Designing a minibinder against YiaL

The target is protein YiaL from Vibrionaceae, and the sequence used may be one domain of it.

Target sequence: MFIGHIDHLPNQQFLSAALLHKMQLAFDAIAATPELGEKVLIENELSYNIVQGKRTSPLNKAAEIHHQYIDVHLTLDGEEHIGYATQSLEITDESQSNCDLYFGPLEEEHYVRLGMGEFAVFFPHEIHKPLCNYRDDIALVTKAIIKIRYDKL

Starting design, a 74-residue minibinder: GLEERLRSEGFSEQEIEQILALARFGRFAMRKIPLSDEAARDAVLRQQAEALSRKNGEVSERVLAAVRELLRER

Structure prediction before any mutation:
């Protein structure tokens, strides 16, 4: 997992140049004409979806992992708490495996808060629980979810 | 909430949709522009309004004024 800000991306050496290049392509496209919906930048390698999501209680909310794609979650308006953990996730729902989605229960997670311009990177098999609220507030967040094919870097 | 306030001020449903769309992305688009630089902020807002007009109809000065106020309040 990596946490950063869209305006400070080029100042680190821990992410590969190939990953940083694809992240920058997506960030540039999002910043140029941000609008709700899906965009494919490179077929089967790089796409993003800008959504308006409702933040809800993390209690009894399933966590997810991916097998093939790196997820980059960028907050565009509002804020989001994303649950994360370092243990193994017991997968109890594989019904969306054709979309590279695997779900399971998670009860003792940590949280990252993403405000406007902040992003988090989740690599394959890294546990994340998006769209969590804090202090029971109910609000909308506008975010981009960028999908980057791990084995095509 | 905000939609009801805008409706009570006489904005049409199309105008409300335009205001919400511009406000949603406006703060992100202006994130590196100081609040005191009103001309630069207005230029970005007008650029976004032009892009929106290609999909959602012409954006009036009244709509832009409402968006400017919302972006100052936040």
């Amino acid at each position: 997992m990596f946490i950063g800000h869209i305006d400070h991306l080029p100042n680190q050496q821990f992410l590969s140049a190939a990953l940083l290049h694809k992240m920058q392509l997506a960030f540039d496209a999002i910043a140029a004409t941000p609008e709700l919906g899906e965009k494919v930048l490179i077929e089967n390698e790089l796409s993003y979806n800008i959504v308006q999501g409702k933040r809800t209680s993390p209690l009894n909310k399933a966590a997810e992992i991916h097998h093939q794609y790196i997820d980059v979650h960028l907050t565009l308006d509002g804020e989001e708490h994303i649950g994360y953990a370092t243990q193994s996730l017991e997968i109890t729902d594989e019904s969306q495996s054709n979309c590279d989605l695997y779900f399971g229960p998670l009860e003792e997670e940590h949280y990252v808060r993403l405000g406007m311009g902040e992003f988090a990177v989740f690599f394959p098999h890294e546990i994340h629980k998006p769209l969590c609220n804090y202090r029971d507030d109910i609000a909308l967040v506008t975010k981009a979810i960028i999908k980057i094919r791990y084995d095509k870097l | 909430g905000l939609e009801e306030r805008l409706r009570s001020e006489g904005f049409s449903e199309q105008e409300i949709e335009q205001i919400l769309a511009l406000a949603r992305f406006g703060r992100f688009a202006m994130r590196k522009i100081p609040l005191s630089d009103e001309a630069a902020r207005d230029a970005v807002l007008r650029q976004q309004a032009e892009a929106l007009s290609r999909k959602n109809g012409e954006v009036s000065e009244r709509v832009l004024a409402a968006v400017r106020e919302l972006l100052r309040e936040r």

Every structure and binding verdict here comes from prediction, and none has been measured.

The starting design lays its second helix against the target. On that helix, Arg24 rests on target Leu36 and Thr142, while Phe25 sits among target Pro34, Glu35, Ile50, Leu76 and Thr142. Binder Arg27 forms a salt bridge with target Asp77, and binder Phe28 meets target Ile6, Ala31, Leu76 and Met116. In the following loop, Arg31 and Lys32 touch target Asp7, the arginine through a salt bridge. From the third helix, Lys55 pairs with target Glu35, close to the like charge of target Lys39.

Each trial makes replacements in the incumbent, the best binder design so far.

Trial 1. Problem: State whether R27K with F28M is favourable or unfavourable for predicted binding. Solution: Unfavourable. Binder Lys27 keeps the salt bridge to target Asp77, while binder Met28 trades target Ala31 for Gly117. A flexible methionine may fill this nonpolar patch less well than a ring, but neither replacement is tested alone. The starting design stays.

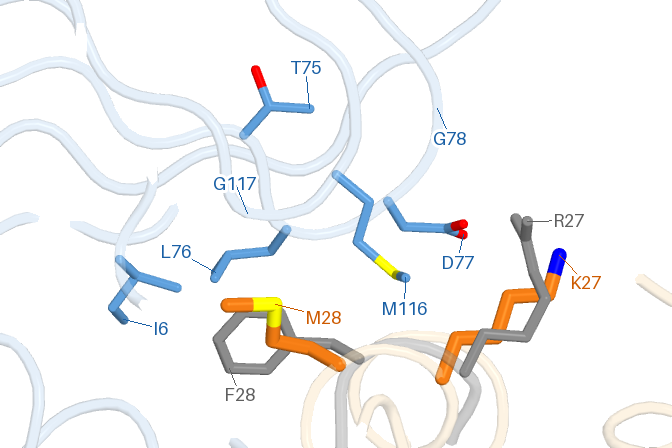
F28M and R27K, with old side chains gray, new ones orange and target residues blue, including Ile6, Leu76, Asp77 and Met116. These views use one predicted model apiece and draw its polar contacts as dashes; only those that persist from model to model count as bonds in the text.

Trial 2. Problem: Is the R24K, R31Y variant a predicted improvement over the incumbent? Solution: No, it's a large step backward. The binder can no longer be placed with confidence, so new contacts cannot be read. Tyrosine cannot reproduce the salt bridge from binder Arg31 to target Asp7, a plausible cause, though the change at position 24 may contribute.

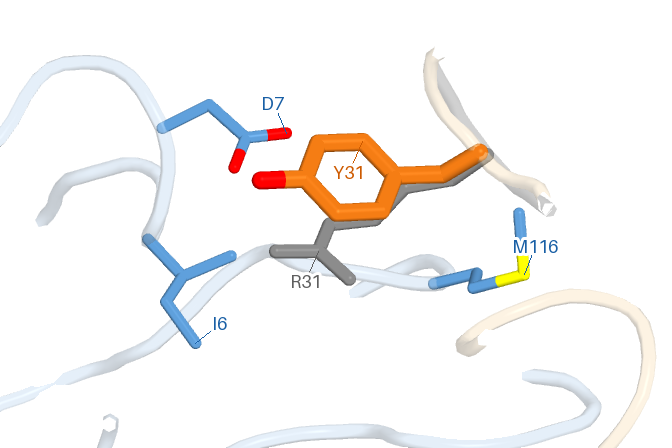
R31Y laid onto the earlier design's pose, beside target Ile6, Asp7 and Met116.

Trial 3. Problem: What's the verdict on F28Y with R74H? Solution: Unfavourable, with weaker predicted binding. Binder Tyr28 hydrogen-bonds to the backbone of target Phe27 and reaches target Ile30 and Leu74, but leaves Met116. The binder's terminal position 74 makes no lasting contact either way. Burying a hydroxyl may cost more than its bond repays, although the two replacements are not separated.

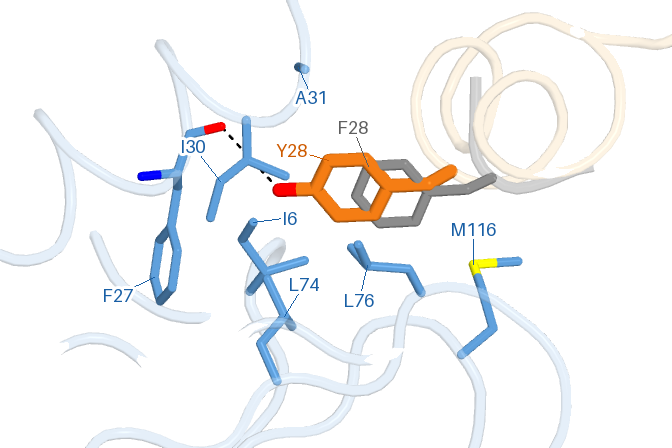
F28Y among target Ile6, Phe27, Ile30, Leu74 and Met116.

Trial 4. Problem: State whether F25S, F28Q, R31F and R74H together are favourable or unfavourable for predicted binding. Solution: Strongly unfavourable. No reliable complex emerges. Both interface rings of the second helix become polar side chains, and position 31 loses the charge that pairs with target Asp7. Any of these losses could be responsible.

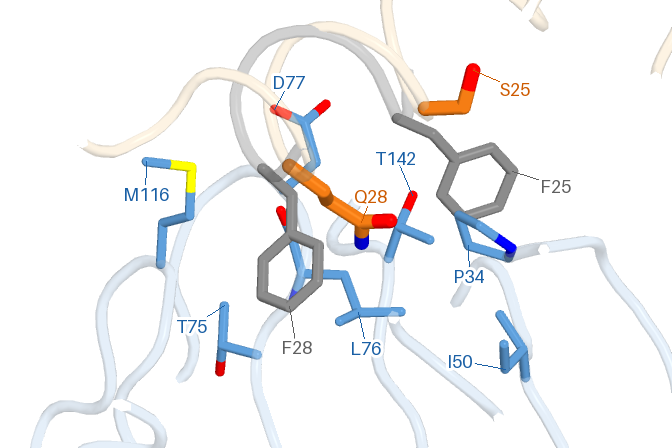
F28Q and F25S laid onto the earlier design's pose, near target Pro34, Ile50, Leu76 and Met116.

Trial 5. Problem: Is the R31P variant expected to bind the target better than the incumbent? Solution: No, it's a major step backward. The binder's placement becomes uncertain. Proline removes the salt bridge to target Asp7 and also restricts the loop's backbone, so this trial cannot distinguish lost charge from altered shape.

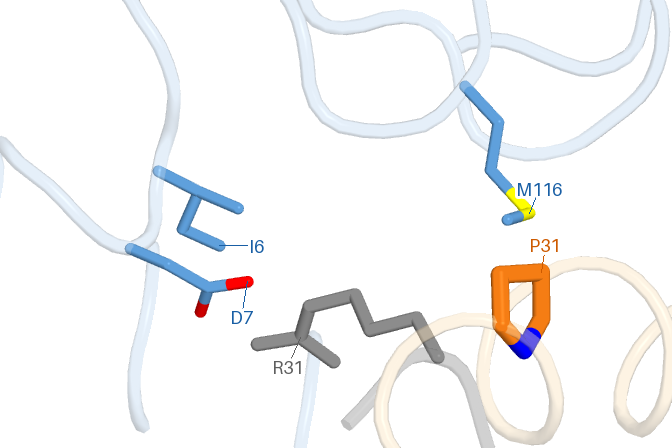
R31P with target Ile6, Asp7 and Met116.

Trial 6. Problem: What's the verdict on F25N with F28R? Solution: Unfavourable, with much weaker predicted binding. The variant finds no dependable position on the target. The original rings both lie against target Leu76 and its largely nonpolar surroundings, where an amide and a charged group would probably shed water for little return.

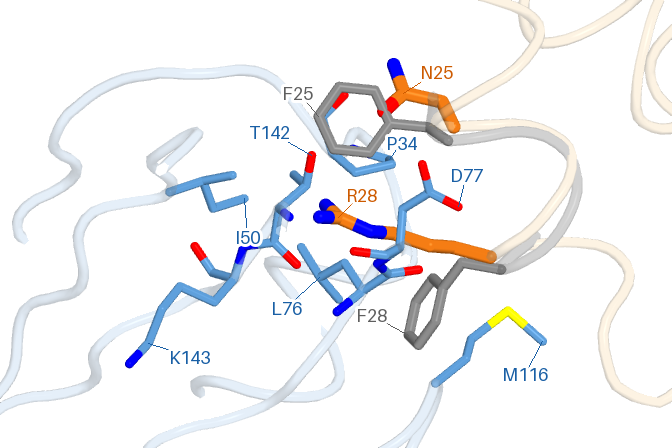
F28R and F25N laid onto the earlier design's pose, near target Pro34, Ile50, Leu76 and Met116.

Trial 7. Problem: State whether R31L is favourable or unfavourable for predicted binding. Solution: Strongly unfavourable. Again there is no trustworthy arrangement to inspect. Leucine lacks proline's backbone restriction yet fares similarly, which suggests that the important loss is binder Arg31 itself and its pairing with target Asp7.

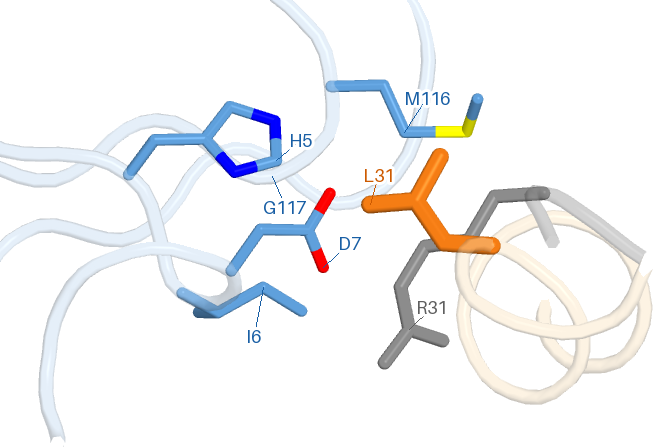
R31L beside target His5, Ile6, Asp7 and Met116.

Trial 8. Problem: Is the R27Y variant a predicted improvement over the incumbent? Solution: No, it's a step backward. The salt bridge to target Asp77 disappears, and binder Tyr27 only grazes that residue and target Met116. Binder Lys32 gains a salt bridge to target Asp7, but the tyrosine seems to offer too little in exchange for the pairing it removes.

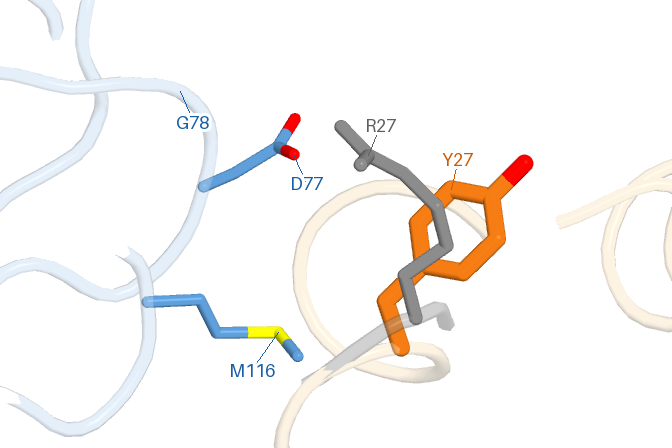
R27Y beside target Asp77, Gly78 and Met116.

Trial 9. Problem: What's the verdict on G1S, R24H, E38P and K55R together? Solution: Unfavourable, with far weaker computed binding. Binder His24 exchanges packing against target Leu36 and Thr142 for hydrogen bonds to Gln52 and Asp77. Binder Arg55 still pairs with target Glu35 near Lys39, and binder positions 1 and 38 stay off the interface. Lost packing or a proline in the third helix could be at fault, but neither is isolated.

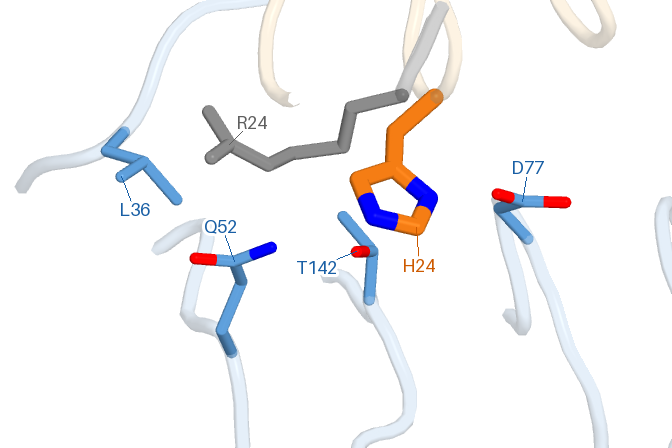
R24H with target Leu36, Gln52, Asp77 and Thr142.

Trial 10. Problem: State whether R24T is favourable or unfavourable for predicted binding. Solution: Neither; it looks neutral. Binder Thr24 keeps target Thr142 and touches Asp77 instead of Leu36. Binder Phe25 and Phe28 lose some packing, while binder Gln48 gains contact with target Ala31 and Pro34. Gains and losses appear to cancel, and the starting design remains the incumbent.

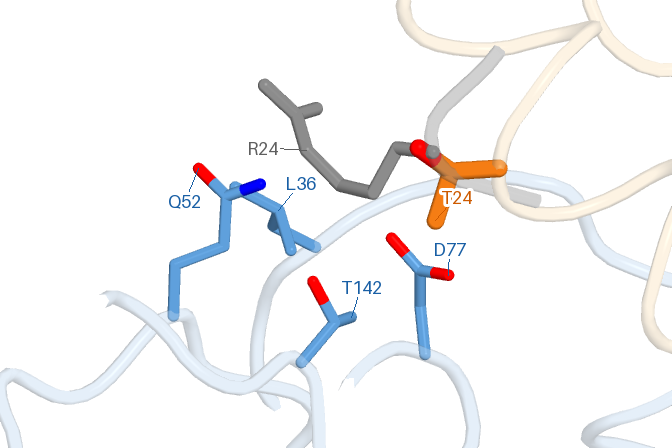
R24T with target Leu36, Gln52, Asp77 and Thr142.

Trial 11. Problem: Is the R24D variant expected to bind better than the incumbent? Solution: No, it's a long step backward. The complex cannot be modelled with confidence. Since uncharged threonine is tolerated here, losing arginine is an unlikely explanation by itself. More probably, the new carboxylate is repelled by nearby target Asp77.

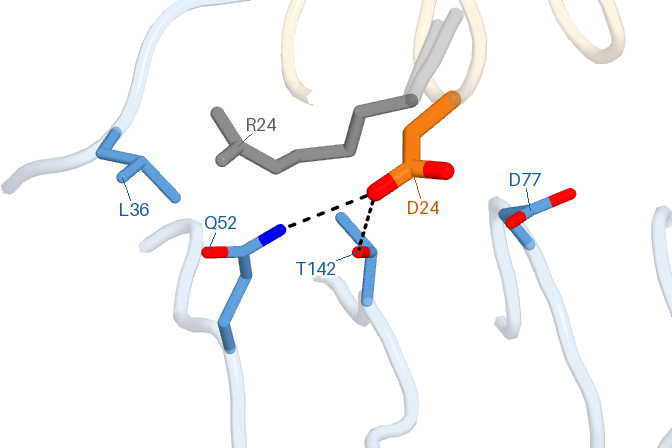
R24D with target Leu36, Gln52, Asp77 and Thr142.

Trial 12. Problem: What's the verdict on R27H? Solution: Favourable: predicted binding improves. Binder His27 gives up the salt bridge to target Asp77 and settles against target Met116, while binder Lys55 is no longer close to target Lys39. The compact ring may fit where tyrosine only grazes, and reduced repulsion may help. R27H is carried forward in the new incumbent.

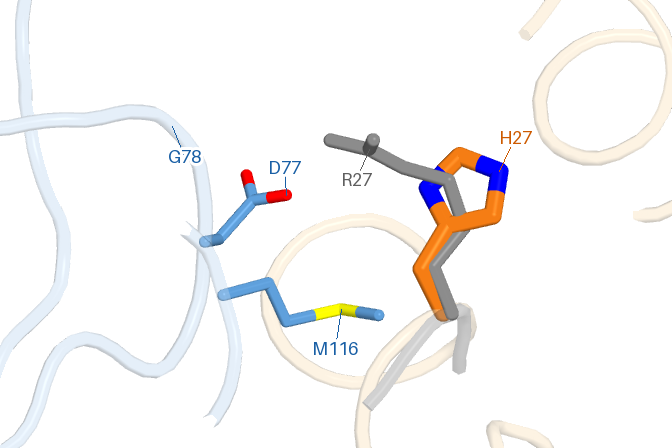
R27H beside target Asp77, Gly78 and Met116.

Trial 13. Problem: State whether F25L is favourable or unfavourable for predicted binding. Solution: Strongly unfavourable. The incumbent's Phe25 spans target Pro34, Glu35, Leu36, Ile50, Leu76 and Thr142, whereas leucine reaches only Pro34. Binder Arg24 also loses target Leu36, and binder His27 loses target Met116. With these neighbours, the smaller side chain apparently leaves the patch underfilled.

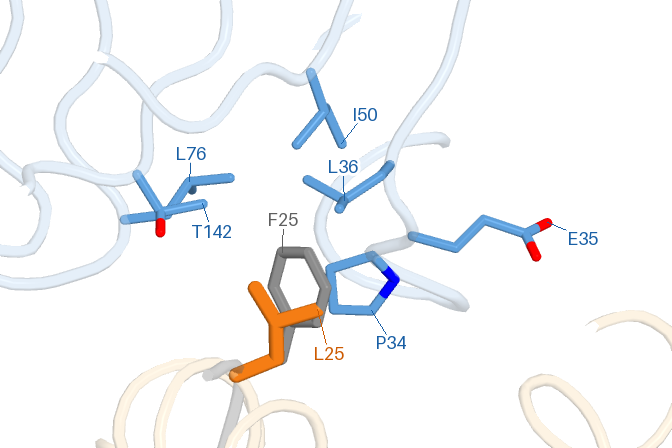
F25L among target Pro34, Leu36, Ile50, Leu76 and Thr142.

Trial 14. Problem: Is the R24H variant a predicted improvement over the incumbent? Solution: No, it's a large step backward. Binder His24 hydrogen-bonds to target Gln52 and Asp77, but both it and binder Phe25 are now out of contact with target Leu36 and Thr142. Binder His27 also leaves target Met116. The new polar bonds seem not to repay the lost packing.

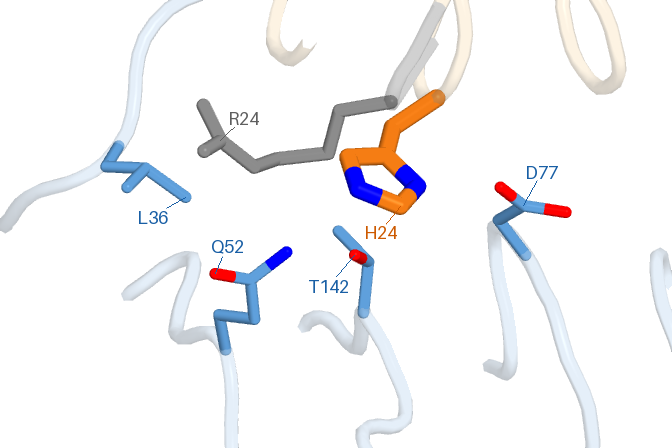
R24H with target Leu36, Gln52, Asp77 and Thr142.

Trial 15. Problem: What's the verdict on L20I with F25L? Solution: Unfavourable, with much weaker modelled binding. Binder position 20 has no stable target contact before or after. Binder Leu25 again holds only target Pro34, and binder Arg24 loses target Leu36 and Thr142. The result resembles F25L alone, with no sign of rescue by isoleucine.

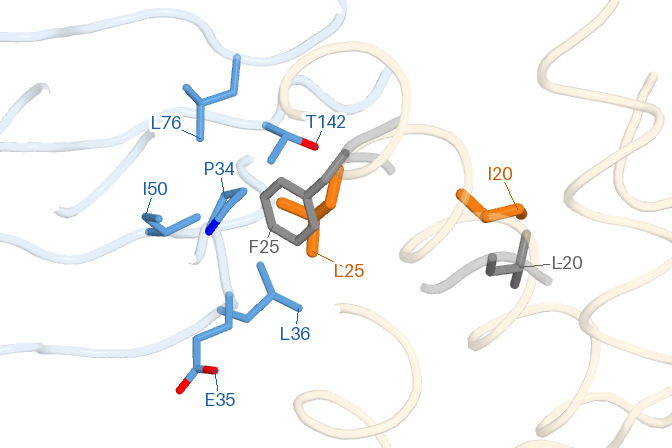
F25L and L20I, with target Pro34, Leu36, Ile50, Leu76 and Thr142.

Trial 16. Problem: State whether A21T with R24H is favourable or unfavourable for predicted binding. Solution: Strongly unfavourable. Binder Thr21 gains contact with target Pro34, and binder His24 bonds to target Gln52 and Asp77 while touching Thr142. As with R24H alone, however, binder Phe25 loses target Leu36 and Thr142, and binder His27 loses target Met116. Those shared losses probably outweigh the additions.

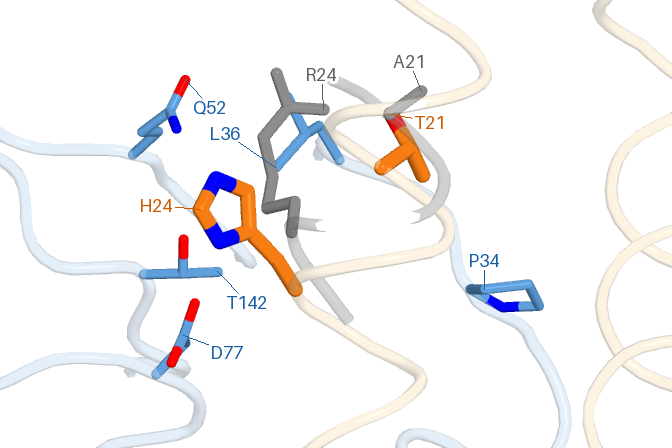
R24H and A21T with target Pro34, Leu36, Gln52, Asp77 and Thr142.

Trial 17. Problem: Is the R24H, F25L variant expected to bind better than the incumbent? Solution: Yes, an improvement, although each replacement alone is strongly unfavourable. Binder His24 now lies against target Asp77, Leu140, Val141 and Thr142, hydrogen-bonding to the last. Binder Leu25 covers target Pro34 and Leu36. Binder Leu20 joins the interface at target Gln52 and Leu140, and binder Glu3 pairs with target Lys54. The smaller leucine may let the helix settle where histidine fits. Both replacements join R27H in the incumbent.

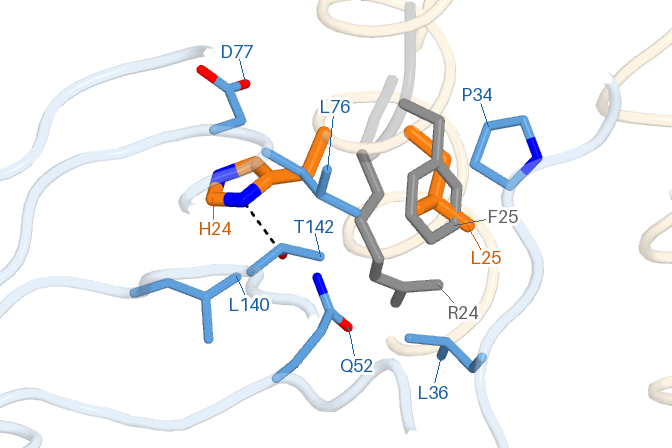
F25L and R24H with target Pro34, Leu36, Asp77, Leu140 and Thr142.

Trial 18. Problem: What's the verdict on L2A, L20I, H27R and A51L together? Solution: Favourable: predicted binding improves. Binder Arg27 replaces histidine's hydrogen bond to target Asp77 with a salt bridge and keeps contact with Met116. Binder Ile20 retains target Leu140, while the backbone hydrogen bond to target Gln52 passes from position 20 to binder Glu17. Binder Leu51 touches target Glu35 as alanine does, and binder position 2 stays off the interface. The salt bridge may help, but no single replacement can be credited. All four are kept.

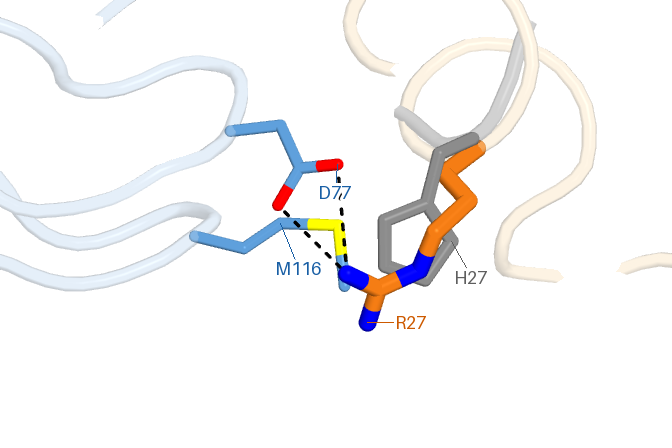
H27R with target Asp77 and Met116.

The design from trial 18 is the best overall, with a confidently modelled interface and far better predicted binding than the start. It carries L2A, L20I, R24H, F25L and A51L, with position 27 back at its original arginine.

Final design: GAEERLRSEGFSEQEIEQIIALAHLGRFAMRKIPLSDEAARDAVLRQQAELLSRKNGEVSERVLAAVRELLRER

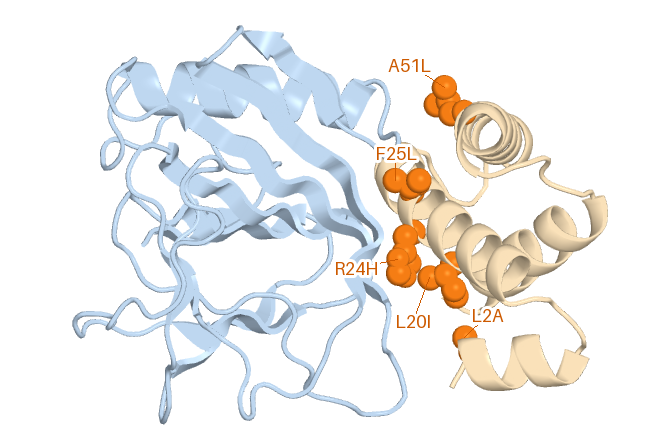
The whole final complex, with the target pale blue, the binder pale orange and side chains that differ from the start as orange spheres.

The predictions favour a binder with a nonpolar centre flanked by positive charges. At the centre, binder Phe28 covers target Ile6, Ile30, Pro34 and Leu76, and a hydrophobic residue at position 25 covers target Pro34 and Leu36. Every variant that replaces binder Phe28 fares worse, though each also carries other changes. Around this centre, binder Arg31 and Lys32 pair with target Asp7, and binder Lys55 with target Glu35. Position 27 suits histidine or arginine, depending on its neighbours, preferably in contact with target Met116.

Binder positions 24 and 25 are best chosen together. Arginine or threonine suits Phe25, while histidine is favoured only alongside Leu25, a combination that extends the interface to target Leu140 and Val141. The predictions argue against making just half of that double replacement, placing aspartate at 24 or tyrosine at 27, making both 25 and 28 polar, or giving up binder Arg31.